Target, a fibronectin type III-like domain-containing protein from Streptomyces: MDCPTHSSRCFDEARPAPSVARDTITAHLLVGNSGEREGETVVQLYVRDEAASVVRPVRQLVDLARVRLAPGESRSLAFSVPLERLQYTLPDGSRGFEASDITIQGAFAADDVRCHETVPAPAAIHP

Starting design, a 63-residue minibinder: PYLKLKDKDGNEVEVPFKDLKPTSSIVEKKSDGTVIIKFEDKDGVIYYKESPVNGFFFLILIL

In silico complex, binder last:
Amino acid sequence: MDCPTHSSRCFDEARPAPSVARDTITAHLLVGNSGEREGETVVQLYVRDEAASVVRPVRQLVDLARVRLAPGESRSLAFSVPLERLQYTLPDGSRGFEASDITIQGAFAADDVRCHETVPAPAAIHP
Amino acid sequence: PYLKLKDKDGNEVEVPFKDLKPTSSIVEKKSDGTVIIKFEDKDGVIYYKESPVNGFFFLILIL
């Protein structure tokens, strides 16, 4: 009756990394094959900072994963985005990010966004 | 973690991911290119999610 759902081997412990980033934004995506044939696709995670105070790319590809799914199969994917990666040069010349909303997009291609959610960004880490 | 789904009345609800059965099905393909995906929890309660169609893969953000 029960499936062994927690017996898969994933690394849970990254090596310690001293950094100014206090948190990692983790995005979980459920990818599924609703067709009748096995298929393979690439799941992409994009992030857009909604702040408008500096010139930035509209959005950035921050991670991707290739998956092969049987018909009817779904799989949970976890992506991690270190806050350090989202930092930019603020108008005063320091490094950080404004406290603003961040839009997370799940996509199969740059022009094929399938889901998105806007979440509050952590406070600026620049005391 | 949870999913933002709609109940049978169209209200958005947050459903814990652990409460859902691991399978889903497409119950409708709209003319505008969206599909309606049905989820079922362990108590038999039905939830829905709209997803754009491109091929047969769907992608849903888990919060």

The site centred on the target strand running from His28 to Gly32, which paired through backbone hydrogen bonds with the binder's last strand, residues 57 to 62. Binder side chains also reached toward target Leu69, Phe108 and Arg114 to Glu117. All structures and binding outcomes described here were computed, not measured.

## Design 1

The binder changes Pro52Lys and Phe56Gly improved predicted binding over the starting design, and both were kept. Lys52 retained proline's contacts with target Arg114. In the binder loop, Phe56 had rested against target Gly35; Gly56 formed a backbone hydrogen bond with it and stayed bonded to target Ser34. Glycine's flexibility may have eased this pairing, although neither change was tested alone.

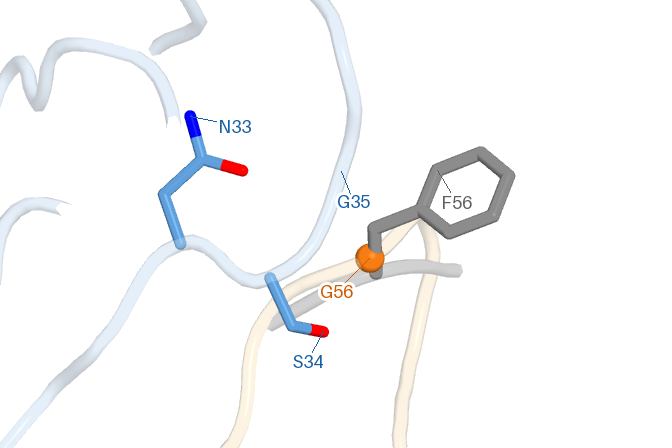
Phe56Gly, with the old side chain in gray, the new residue in orange and target Asn33, Ser34 and Gly35 in blue. The close-ups each come from a single predicted structure, whose polar contacts are dashed; the text counts only contacts that most of the models share.

## Design 2

The binder bearing Asn54Glu, Phe57His and Ile60Arg was predicted to hold the target less well than the best design so far, and its pose shifted. Phe57 had filled a pocket lined by target Asn33, Gly39, Glu40, Thr41, Leu69 and Phe108, whereas the smaller, more polar histidine reached only Asn33. Glu54 lost a hydrogen bond to target Asp112, while Arg60 kept its backbone pairing. The vacated pocket was a plausible cause.

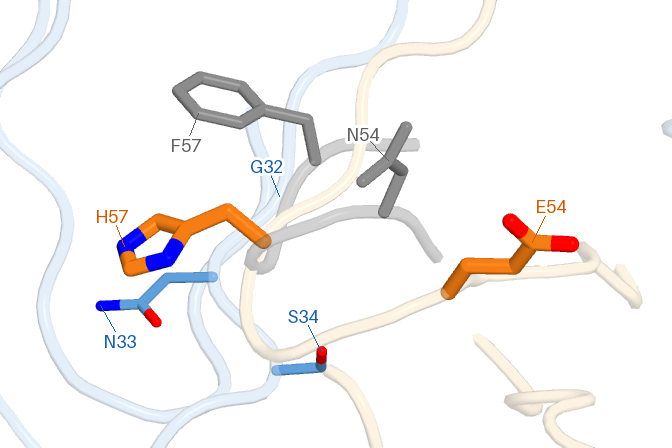
Phe57His and Asn54Glu with target Gly32, Asn33 and Ser34, the old binder overlaid on the new pose.

## Design 3

Predicted affinity for the Leu59Gln, Ile62Arg variant fell far below that of the best design so far, and no reliable complex emerged. Binder Leu59 had sat among target Leu29, Val31, Val43, Ala107 and Phe108, and binder Ile62 against target His28 to Leu30. Polar replacements probably suited these largely nonpolar surfaces poorly.

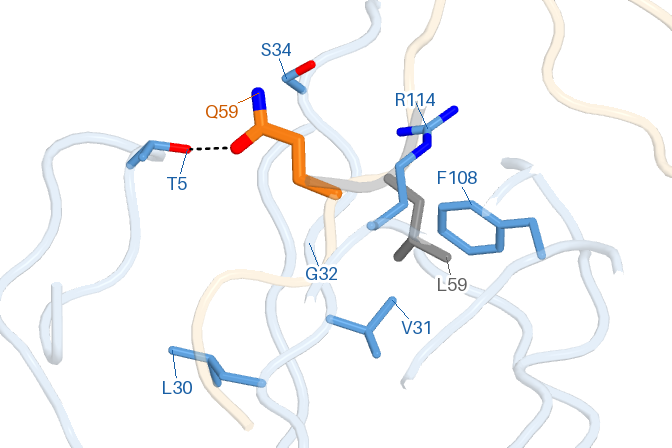
Leu59Gln with target Val31, Phe108 and Arg114.

## Design 4

Per the model, Phe57Tyr with Phe58Lys severely impaired recognition relative to the best design so far, leaving the binder's placement uncertain. Tyrosine added a hydroxyl to a closely surrounded ring, and lysine put a charge where Phe58 had covered target Leu30 and Gly32. Either could have disturbed the strand pairing.

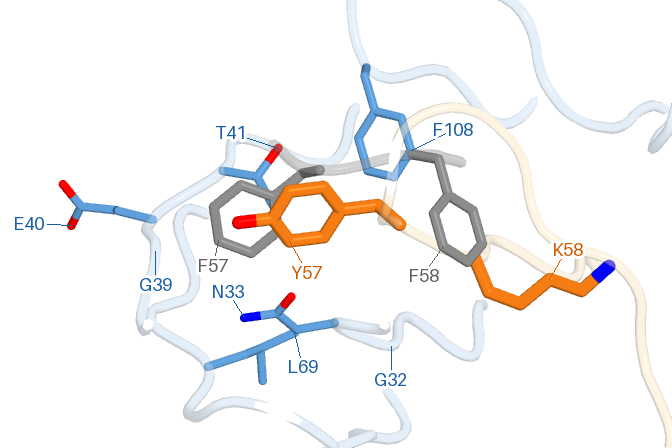
Phe57Tyr and Phe58Lys with target Gly32, Thr41, Leu69 and Phe108.

## Design 5

The Lys52Pro, Phe58Lys variant looked, in prediction, like a far weaker binder than the best design so far, with no dependable pose. Proline at binder position 52 had already contacted target Arg114 in the starting design, so suspicion fell mainly on replacing the Phe58 ring with a flexible, charged chain.

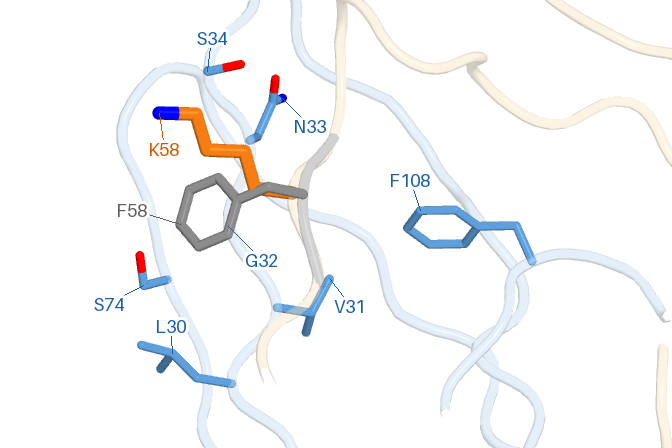
Phe58Lys with target Leu30, Gly32 and Ser34.

## Design 6

Combining Phe17Lys, Ser24Arg and Phe57Val gave much worse computed binding than the best design so far, and the complex was poorly defined. Binder Phe17 had lain against target Leu30 and Ser76, while Ser24 had only grazed the target. Valine was probably too short for the pocket around binder position 57, though the two added charges may also have mattered.

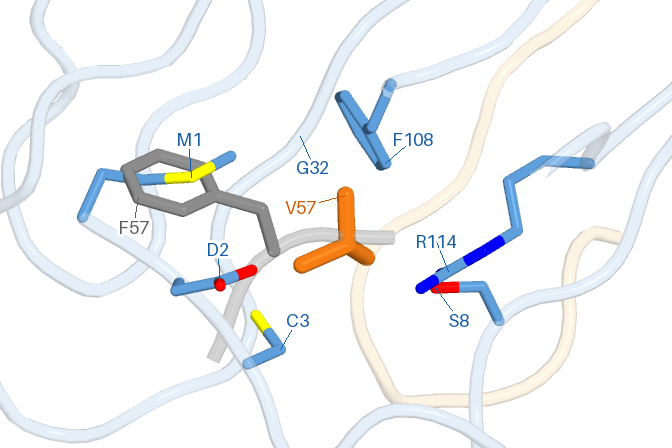
Phe57Val with target Gly32, Phe108 and Arg114.

## Design 7

The binder bearing Ile26Val, Phe58Lys and Leu59Lys was expected to stick far less well than the best design so far and could not be placed reliably. Valine merely shortened a side chain beside target Ser34. The lysines replaced two central hydrophobic residues, and burying a charge near target Val31 and Val43 would probably have been costly.

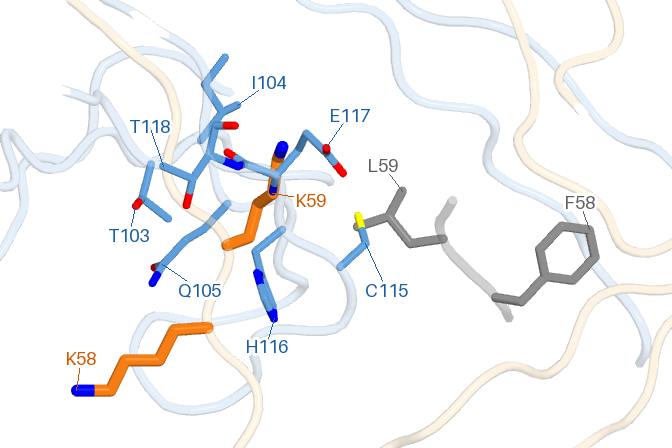
Leu59Lys and Phe58Lys, overlaid on the earlier pose, with target Ile104, Cys115 and Glu117.

## Design 8

Predicted affinity for the Ile62Leu, Leu63Asn variant stayed about level with the best design so far, and neither change was kept. Leu62 reproduced isoleucine's backbone bond to target His28 and its packing along that strand. Asn63 lost most of the contact with target Glu117, suggesting that this terminal packing contributed little.

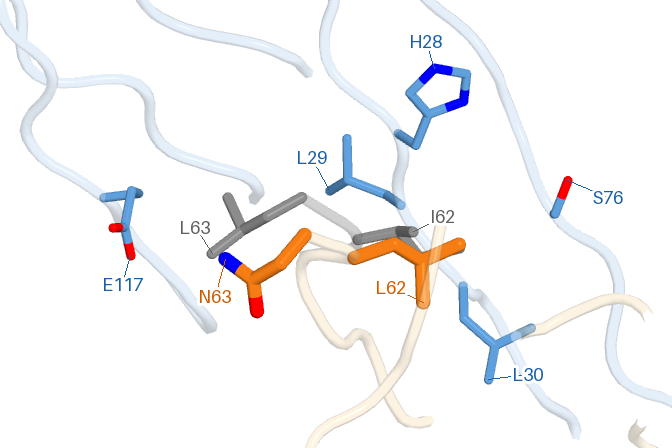
Ile62Leu and Leu63Asn with target His28, Leu29, Leu30 and Glu117.

## Design 9

According to the model, Lys52Arg with Ile60Arg probably impaired recognition compared with the best design so far, and no trustworthy pose resulted. The first change conserved the charge beside target Arg114. The second removed a strand-favoring, branched residue paired with target Leu30, making it the likelier cause.

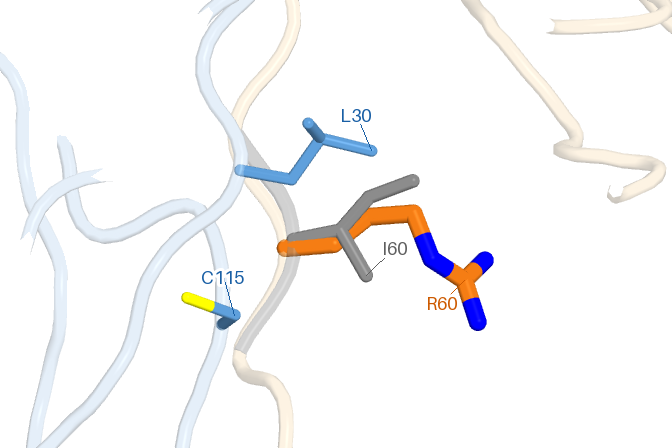
Ile60Arg with target Leu30 and Cys115.

## Design 10

The Thr23Ile, Ile26Val variant looked like a better binder in the model than the best design so far, and replaced it. Thr23 had only brushed target Gly72, whereas Ile23 packed against target Leu30, and Val26 preserved the contact with target Ser34. Binder Ile60 also gained packing on Leu30 as binder Phe58 lost it. This rearranged hydrophobic cover may explain the gain.

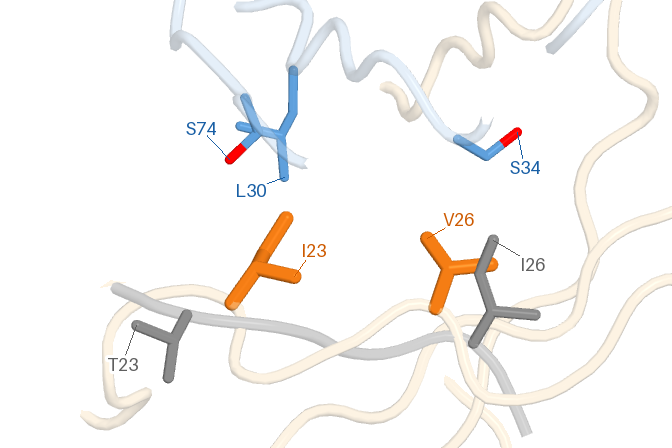
Thr23Ile and Ile26Val with target Leu30, Ser34 and Ser74, the old binder overlaid on the new pose.

## Design 11

Ile60Ser with Leu63Ala lowered predicted binding relative to the best design so far. Ser60 kept the backbone bond to target Leu30 but no longer packed against it. Ala63 lost contact with target Glu117, whose salt bridge to binder Lys4 also disappeared. Backbone pairing apparently did not make up for the smaller side chains.

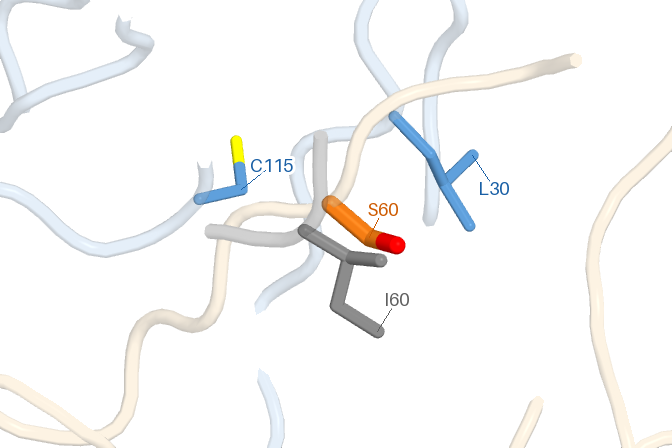
Ile60Ser with target Leu30 and Cys115.

## Design 12

The binder bearing Asp19Asn, Ile46Val and Ile62Phe was predicted to stick better than the best design so far, and all three changes were carried forward. Binder positions 19 and 46 made no lasting target contact before or after. Phe62 stayed on target His28 but left Leu30, while binder Leu63 gained packing against target Ala27 and Ile104. The strand's end may have become better seated.

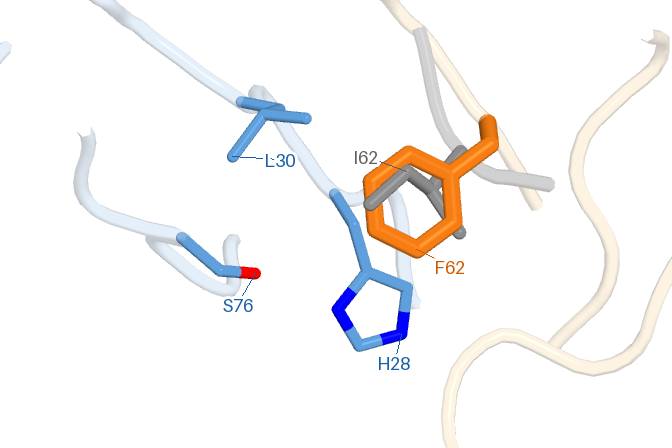
Ile62Phe with target His28, Leu30 and Ser76.

## Design 13

Predicted affinity for the Ile23Asp, Ser25Glu variant roughly matched the best design so far, which was retained. By this stage Ile23 no longer touched the target consistently, and neither did Ser25 or the two replacements. The new charges were presumably accommodated in solvent.

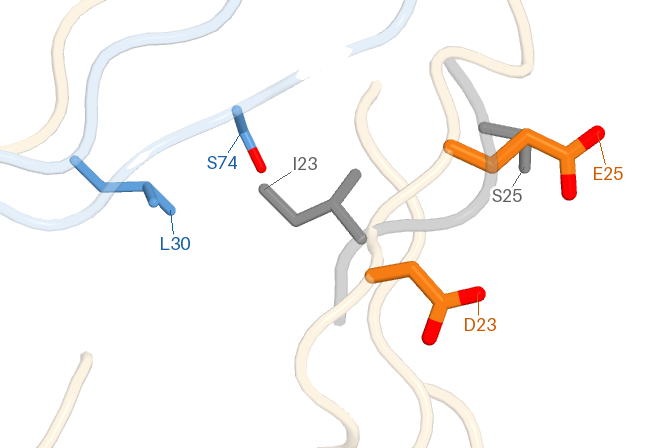
Ile23Asp and Ser25Glu with target Leu30 and Ser74.

## Design 14

Per the model, Phe57Leu with Phe58Ser greatly weakened recognition relative to the best design so far. Leu57 still reached target Asn33, Thr41 and Phe108 but lost Gly39, Glu40 and Leu69. Ser58 hydrogen-bonded to the backbone of target Gly32, where the ring had lain. Neither smaller residue seemed to reproduce the broad contact of phenylalanine.

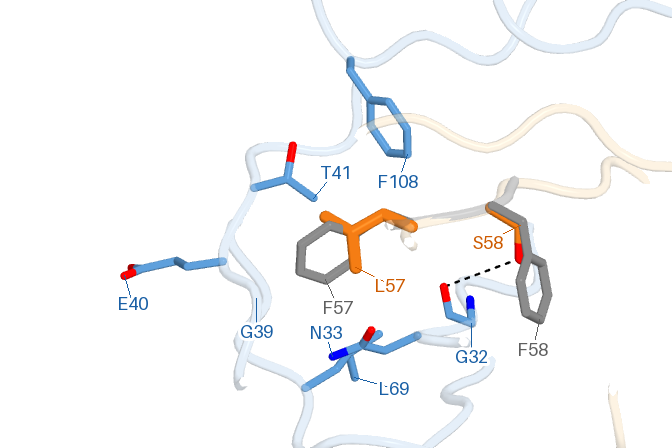
Phe57Leu and Phe58Ser with target Gly32, Asn33, Thr41, Leu69 and Phe108.

## Design 15

The Val35Tyr, Phe62Thr variant was modelled as a much poorer binder than the best design so far. Tyr35 lost valine's faint contact with target Ser34. Thr62 kept its backbone bond to target His28 but stopped packing there. Binder Lys4 also lost its salt bridge to target Glu117, and binder Lys29 its bond to the backbone of target Ser34, so several losses may have added up.

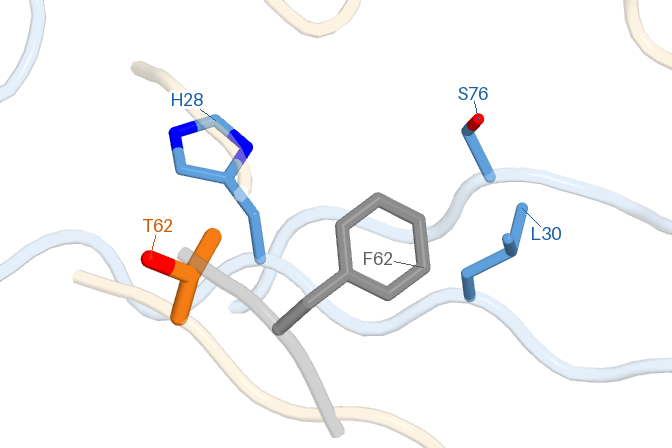
Phe62Thr with target His28, Leu30 and Ser76.

## Design 16

Together, Ile23Asp, Ser51Lys and Phe62Ile improved computed binding over the best design so far and were kept. Asp23 formed a salt bridge with target Arg75, despite the like charge of nearby target Glu73, and binder Pro22 gained backbone pairing with target Ser76. Ile62 retained only the backbone bond to target His28, position 51 remained without steady contact, and binder Lys4 lost its salt bridge. The new bonds may have outweighed these losses, but Ile23Asp had brought no gain in Design 13, so any benefit depended on context.

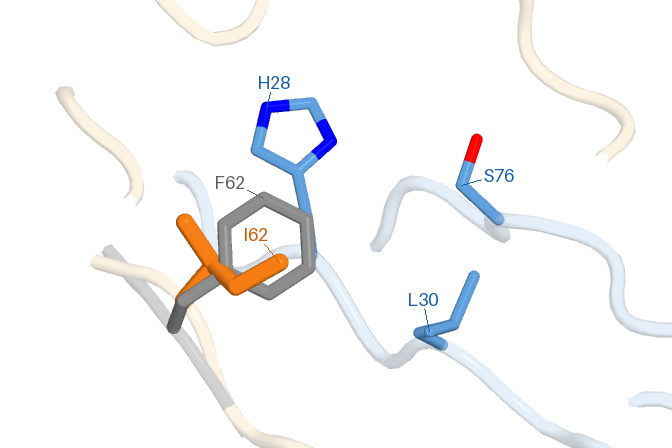
Phe62Ile with target His28, Leu30 and Ser76.

## Design 17

The binder bearing Ser24Ile and Leu59Gln was predicted to hold far less well than the best design so far, with no well-defined complex. Isoleucine removed a hydroxyl that by now bonded to target Ser74. Glutamine again put a polar amide at the position facing target Val31, Val43 and Phe108, a probable mismatch.

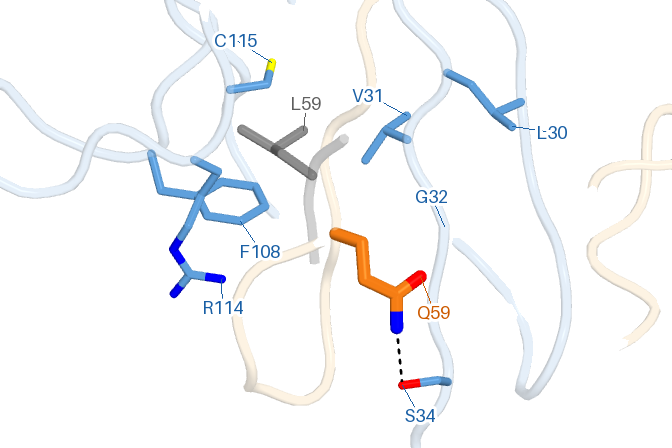
Leu59Gln with target Val31, Phe108, Arg114 and Cys115.

## Design 18

Predicted affinity for the Lys29Leu, Leu59Ile variant dropped sharply from the best design so far. Leu29 of the binder still touched target Ser34 but lacked lysine's hydrogen bonds. Ile59 exchanged target Val31, Val43 and Gly106 for Leu29 and Cys115, the pose shifted, and binder Pro22 unpaired from target Ser76. Altered branching, lost hydrogen bonds or both could have been responsible.

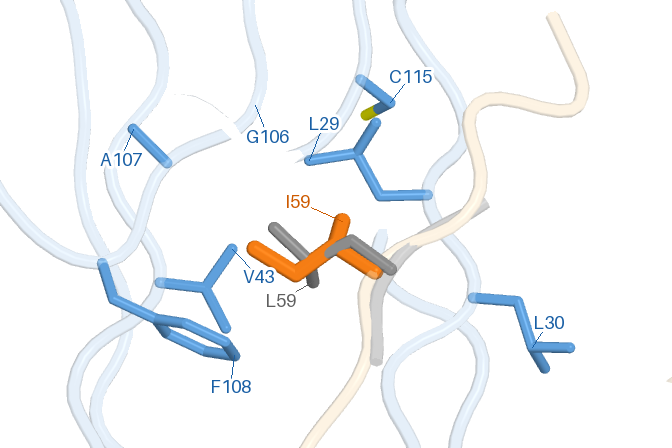
Leu59Ile with target Leu29, Val43, Phe108 and Cys115.

## The best design and the target's preferences

Design 16 was the best overall, with a confidently modelled interface and far better predicted binding than the start. It carried Asp19Asn, Thr23Asp, Ile26Val, Ile46Val, Ser51Lys, Pro52Lys and Phe56Gly.

Final sequence: PYLKLKDKDGNEVEVPFKNLKPDSSVVEKKSDGTVIIKFEDKDGVVYYKEKKVNGGFFLILIL

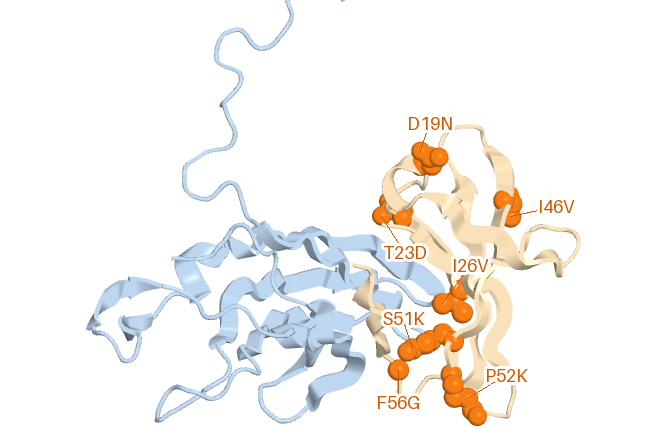
The final complex, with the target in pale blue, the binder in pale orange and side chains that differ from the start as orange spheres.

The predictions favored a hydrophobic binder strand paired with target His28, Leu30 and Gly32, although changes always came in groups and individual roles remained inferences. Its core was Phe57 in the pocket by target Leu69 and Phe108, Phe58 over target Gly32, and Leu59 against target Val31 and Val43. Glycine suited binder position 56, isoleucine position 60, and a sizeable nonpolar residue position 62.

Around this core, the predictions favored polar contacts: backbone pairing of binder residues 22, 24 and 26 with target Ser76, Ser74 and Gly72, binder Asp23 near target Arg75, and binder Lys29 bonded to target Ser34. They disfavored designs that shrank either central phenylalanine, reshaped Leu59, or placed polar or charged side chains at binder positions 57 to 60 or 62.